# A minibinder against a Bacillus phage-related protein

The target is a phage-related protein from Bacillus, possibly a single domain of it: MAKGVRVGLKNIHFAKILTEDENGVTYDTPVKIGNAIEASITPNTNSETLYADDGPSEVESSLGETEVEIGIDQLSTTAQALLLGHTILSDGVLEKKETDIAPYGALLFESATTGGKSKLYALYKGRFQPQEESFATKGDSPEFQTDSISGVFVRRDHDKVWQRSVFTGDEGVKAEVIENWFKKVYEPTTSTP

The starting binder has 86 residues: SRPYEFVEKLEDLEQGDFLIVQILLNQYYGDKNVESEEEALELMKKLLKELEEEAKESDDKEYIEGEIYVVKRAIKAIEKRIKKNQ

This is the structural model for those sequences.
Amino acid sequence: MAKGVRVGLKNIHFAKILTEDENGVTYDTPVKIGNAIEASITPNTNSETLYADDGPSEVESSLGETEVEIGIDQLSTTAQALLLGHTILSDGVLEKKETDIAPYGALLFESATTGGKSKLYALYKGRFQPQEESFATKGDSPEFQTDSISGVFVRRDHDKVWQRSVFTGDEGVKAEVIENWFKKVYEPTTSTP
Amino acid sequence: SRPYEFVEKLEDLEQGDFLIVQILLNQYYGDKNVESEEEALELMKKLLKELEEEAKESDDKEYIEGEIYVVKRAIKAIEKRIKKNQ
Repeated sequence: MAKGVRVGLKNIHFAKILTEDENGVTYDTPVKIGNAIEASITPNTNSETLYADDGPSEVESSLGETEVEIGIDQLSTTAQALLLGHTILSDGVLEKKETDIAPYGALLFESATTGGKSKLYALYKGRFQPQEESFATKGDSPEFQTDSISGVFVRRDHDKVWQRSVFTGDEGVKAEVIENWFKKVYEPTTSTP
Repeated sequence: SRPYEFVEKLEDLEQGDFLIVQILLNQYYGDKNVESEEEALELMKKLLKELEEEAKESDDKEYIEGEIYVVKRAIKAIEKRIKKNQ
């Protein structure tokens, strides 16, 4: 059965949420976390499993909320620190504290289309965490590996937006939107036409 | 219209399945122009067939089987909507 669907994502950026309240969200400048990454997106098979009599899933109930789970592996130390709220010390050592808090943020990426065009995406609110059951050895004392992480993306509280996207091949798309997609998190203008 | 425009509002798909289908359909057929939901459905069936053929010859069969699974669910969702609208 489907565990995770591997999809190729390009030009992947993450932008921390700086403020969030009932009136809106502000984001930091997006930071590139990968040039080309094969990500794992979890299908929502649990709706069929939830009606089964095999017992409860440890996965969250999706009856009241809809979430997107994305797994990413092989990230650089810098990307991991950004996504997980860790510190890179001045000598290059990655420091992980129990009190580190992964920030909420937007995930920005493009998905290439045949013919040299792309669809640009923004998932507006999510948080990553390490996947601790990754084992590199089959020994009797397996070591955790943190080279893969998993993010859960949700709707924003104030407007319920979870995704926006744009296809670079559509005639009505302004060049400025495409040019700026990865320079700041896209928001519609406050003065709507 | 683009094929993914006909899929974007499939209420029977949760956001994770929808995102997967949206990405796959855009990767294979995003530049195509279709004029109806039935045409978009036919492209999704073509995609399914291509994935099934790829799975027979691939060293990464379990990866492709996940794609097949989600595309099949999306096809069923569109077929259900078309039938409901008739």

The site is formed mostly by strands and loops. The binder's second helix lies across the target's V5, V7, I41, P43, Y121, L123 and W162, while its fourth helix meets the target's N-terminal segment and the loop around P43. Charged target residues, including K117, K119 and D170, lie at the margins.

All structures and binding outcomes here are predictions of a computational model, and none comes from an assay. Each candidate is made from the incumbent, the best design so far, and compared with it.

## D31→G

The candidate with D31→G is inferior by the score. In a binder loop, D31 forms a salt bridge with the target's K117, whereas glycine makes no steady contact. Other contacts rearrange, and binder D17 loses its hydrogen bond to the backbone of target N44. The missing charge pair is a plausible cause, as is a looser loop. The starting design remains the incumbent.

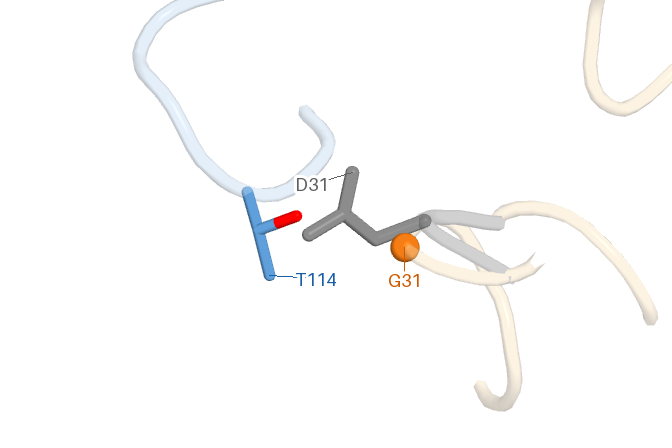
D31→G near target T114, with the old binder laid onto the new pose, the old side chain gray, the new one orange and target residues blue. Each close-up shows one of several predicted models, with close polar atoms joined by dashes; the discussion ignores those that don't recur across predictions.

## Q15→I

The calculation strongly disfavors Q15→I. On the binder's second helix, Q15 rests against the target's T66 and W162; with isoleucine, the model cannot place the binder reliably. A branched hydrocarbon may fit poorly where a flexible, polar side chain lay.

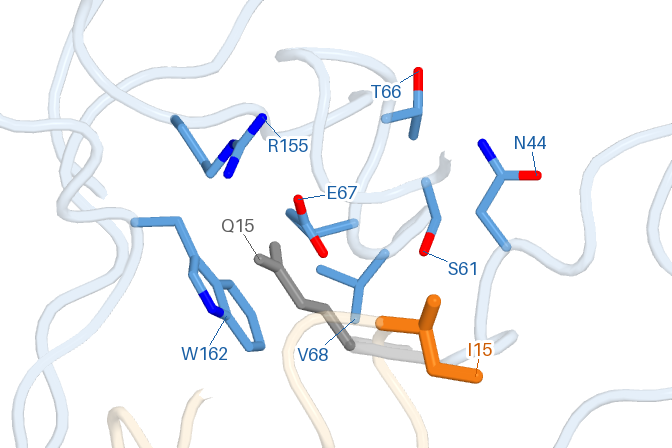
Q15→I with target residues including T66, R155 and W162.

## I23→Q

I23→Q gives a candidate far inferior by the score. Farther along the same helix, I23 presses against the target's V7 and Y121. Glutamine leaves the binding geometry uncertain, probably because its amide gives up water without finding good partners on this nonpolar patch.

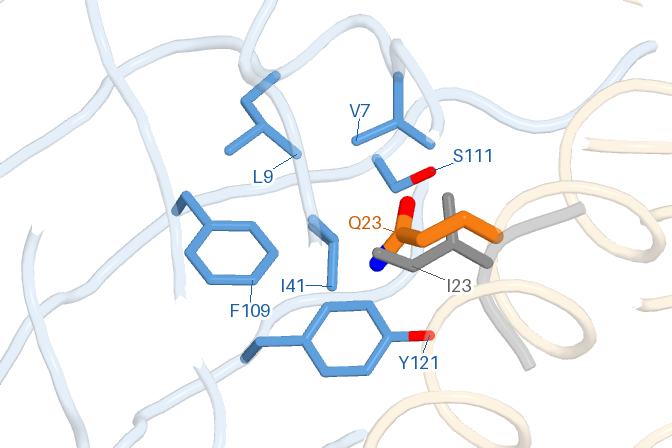
I23→Q laid onto the earlier pose, with target V7, L9, I41 and Y121.

## R73→H

With R73→H, the candidate is disfavored by the calculation. R73, on the binder's fourth helix, only grazes the target's N44, T45, S47 and E48, yet the histidine variant has no dependable placement. Such faint contacts do not explain the result, although arginine's reach or charge may matter.

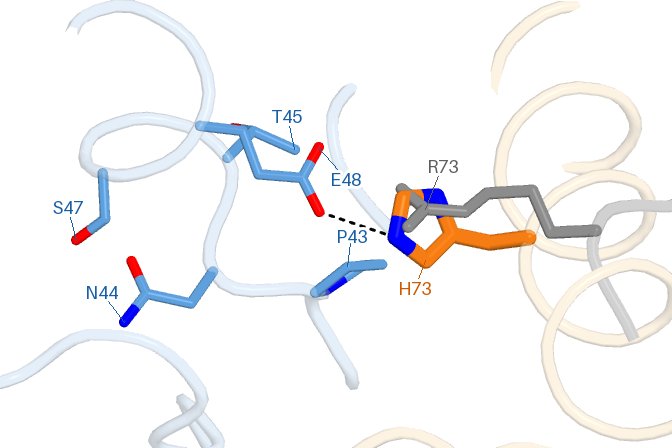
R73→H beside target N44, T45, S47 and E48.

## E8→D and I20→S

Together, E8→D and I20→S prove far inferior by the score, and the predicted complex becomes uncertain. The binder's loop residue E8 scarcely reaches target K119, whereas I20, on the second helix, nestles among the target's V5, I41 and P43. Replacing that hydrophobic bulk with a small hydroxyl is the likelier cause, but the changes are not separated.

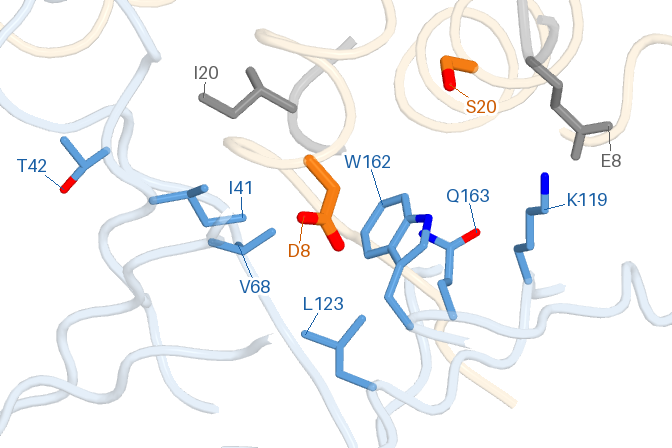
I20→S and E8→D laid onto the earlier pose, with target residues including I41, K119 and L123.

## E14→Y and V70→A

The pair E14→Y and V70→A is heavily disfavored by the calculation. In the incumbent, loop residue E14 lies against target N44, and V70 of the fourth helix covers target P43. The candidate finds no convincing position. Tyrosine could crowd the loop, or alanine could leave the proline poorly covered.

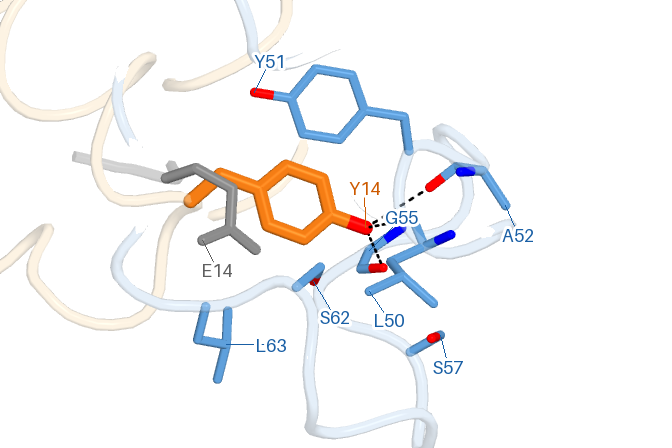
E14→Y with target residues including Y51, S62 and L63.

## Q22→F

By the score, Q22→F is much inferior. From the second helix, Q22 leans on the target's Y121 and hydrogen-bonds to its Q163. Phenylalanine cannot form that bond and needs more room, either of which may explain why the model no longer docks the binder with confidence.

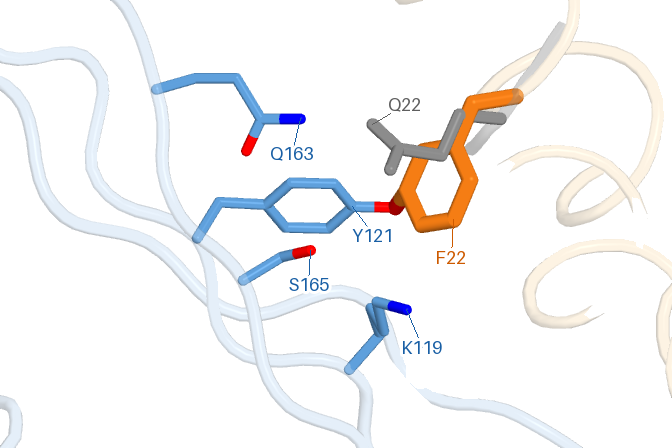
Q22→F among target K119, Y121, Q163 and S165.

## R2→V

R2→V is disfavored by a wide margin in the calculation. Near the binder's N-terminus, R2 lies on target F167, hydrogen-bonds to the backbone of target G169 and forms a salt bridge with target D170. Short, uncharged valine can supply neither polar interaction, a likely reason that no reliable complex emerges.

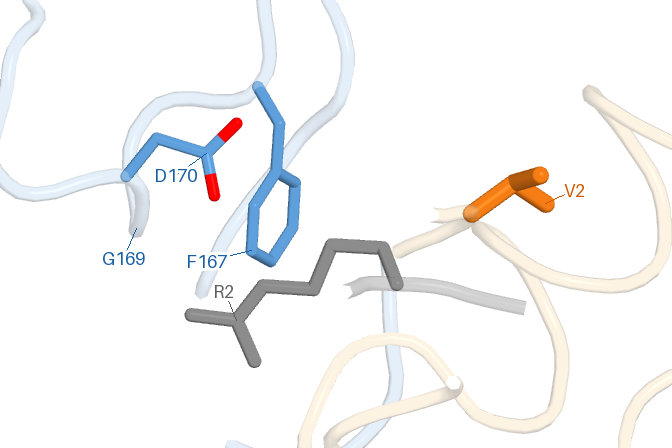
R2→V laid onto the earlier pose, with target F167, G169 and D170.

## R2→I

The candidate carrying R2→I is far inferior by the score. Isoleucine offers more hydrocarbon than valine, but the binder's position is again unresolved. This suggests that nonpolar bulk cannot replace arginine's long reach and its charge opposite target D170. The starting design is still the incumbent.

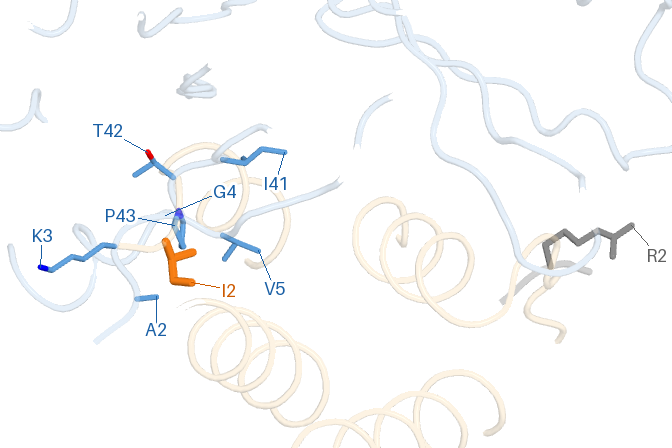
R2→I laid onto the earlier pose, with target residues including V5, I41 and P43.

## I20→F and Y63→F

The calculation sharply disfavors I20→F combined with Y63→F, and yields no trustworthy arrangement. A rigid ring may overfill the space that I20 occupies among the target's V5, I41 and P43. Meanwhile Y63, which rests on target R6 from the fourth helix, loses its hydroxyl. Neither change can be blamed alone.

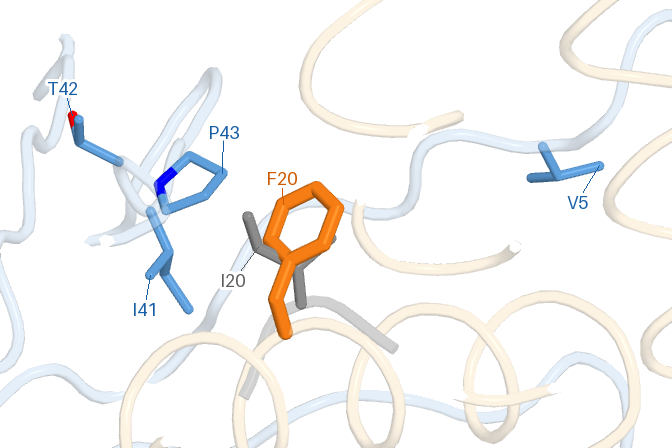
I20→F against target V5, I41, T42 and P43.

## E14→S

E14→S is superior by the score and is carried forward in a new incumbent. Where glutamate touches target N44, serine settles against target L63. Binder Q15 gains contact with target G64, and binder Y4 and Q22 gain hydrogen bonds to target K119 and S165, respectively. Binder E5 no longer sits close to the like-charged target D170, though binder N26 loses a hydrogen bond to target T113. A small, neutral residue may let the loop, and with it the second helix, seat more comfortably.

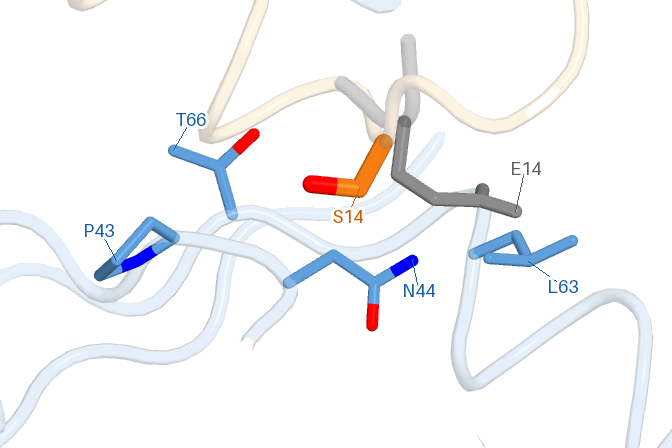
E14→S with target P43, N44, L63 and T66.

## R2→N and G16→Q

Combining R2→N with G16→Q makes a candidate far inferior by the score. Asparagine keeps neither of arginine's contacts with target F167 and D170. On the second helix, G16 hardly meets the target, while glutamine lies against the target's I41, T42 and T66 and hydrogen-bonds to the backbone of its T42 and E67. The recently gained bonds of binder Y4 and Q22 disappear. Losing R2 could suffice, given the earlier substitutions there, so glutamine's own effect is unknown.

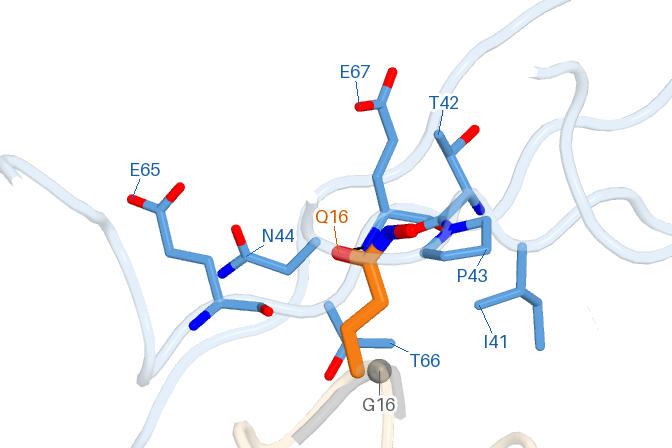
G16→Q with target residues including I41, T42, T66 and E67.

## Y69→N

Y69→N leaves the score about level, and the incumbent stays. Y69, on the fourth helix, hydrogen-bonds to the backbone of target N44; asparagine has no lasting contact. Binder D31 gains a salt bridge with target K119, while binder R2 and R73 lose their packing on target F167 and N44, respectively. The tyrosine's bond seems dispensable, or its loss is offset.

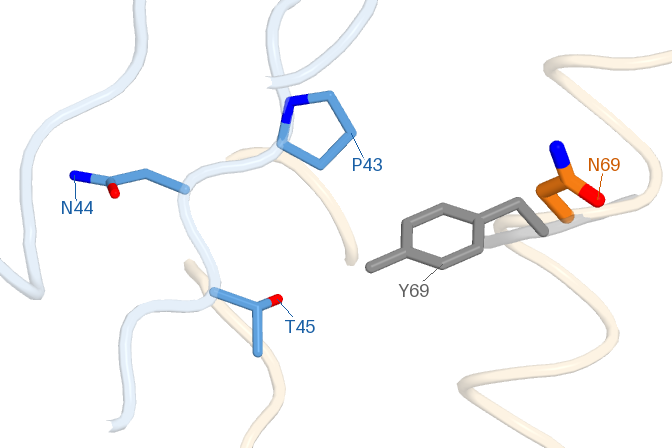
Y69→N near target P43, N44 and T45.

## R73→Y

R73→Y is strongly disfavored by the calculation. In this incumbent, R73 lies against target N44 and hydrogen-bonds to its backbone. Tyrosine rests on target P43 instead and the binder shifts, with its D17 losing contact with P43 and the bond to N44. As with histidine, a ring appears to be a poor substitute for a long, flexible hydrogen-bond donor.

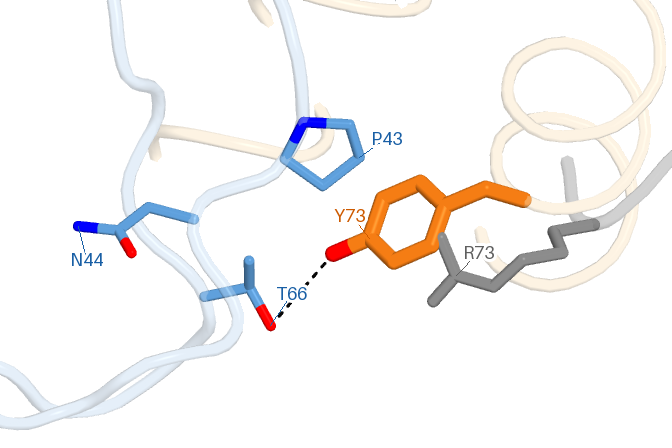
R73→Y with target P43, N44 and T66.

## G30→I

The calculation neither favors nor disfavors G30→I to any clear degree, so the change is not kept. The loop glycine only brushes the target's T113 and F167. Isoleucine makes firm contact with both, and binder N26 gains a hydrogen bond to target Y121. The added contact brings no evident benefit, perhaps because the loop pays for losing glycine's flexibility.

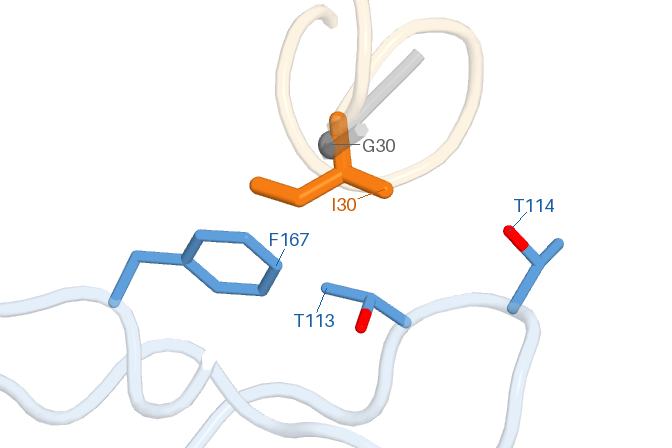
G30→I beside target T113, T114 and F167.

## Y63→N and G66→N

The candidate with Y63→N and G66→N is favored by the calculation and becomes the incumbent. Both changes lie on the fourth helix. N63, like the tyrosine, rests on target R6 and hydrogen-bonds to its backbone, so a ring seems unnecessary. G66 skims target V5, and N66 only lightly touches target K3, G4 and V5. Binder E67 regains packing on V5. Replacing glycine may steady the helix, but the contacts explain little and neither change is isolated.

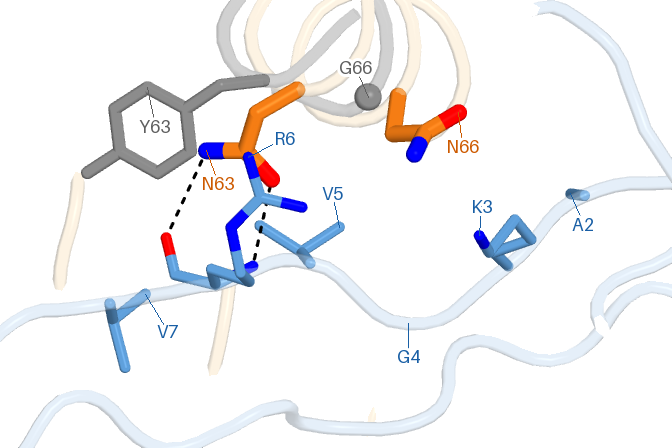
Y63→N and G66→N along target A2 through V7.

## The resulting design

The best design overall carries E14→S, Y63→N and G66→N: SRPYEFVEKLEDLSQGDFLIVQILLNQYYGDKNVESEEEALELMKKLLKELEEEAKESDDKENIENEIYVVKRAIKAIEKRIKKNQ

It is far superior to the start by the score, and its interface is predicted with confidence.

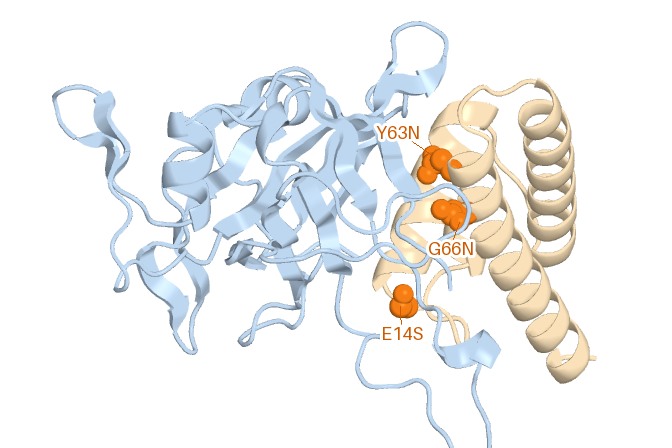
The whole final complex, with the target pale blue, the binder pale orange and side chains that differ from the start as orange spheres.

## What this target wants

The predictions favor a hydrophobic center on the binder's second helix. Binder L19, I20 and I23 cover the target's V5, V7, I41, Y121 and L123, with binder F18 on target W162 and binder V70 on target P43. Polarity at position 23 is disfavored, and isoleucine is the safest choice at 20, although its replacements come only in paired changes.

Around that center, the predictions favor specific polar side chains. These are arginine at binder position 2 facing target D170, arginine at 73 by target N44, glutamine at 15 beside target W162, glutamine at 22 bonding to target Q163 and S165, and aspartate over glycine at 31. Small, neutral serine suits position 14, and asparagines at 63 and 66 are favored as a pair. Positions 30 and 69 tolerate the substitutions tried.

The calculation argues against hydrophobic replacements at 2, 15 and 22 and against rings at 73. Extra contact alone is no assurance of better predicted binding.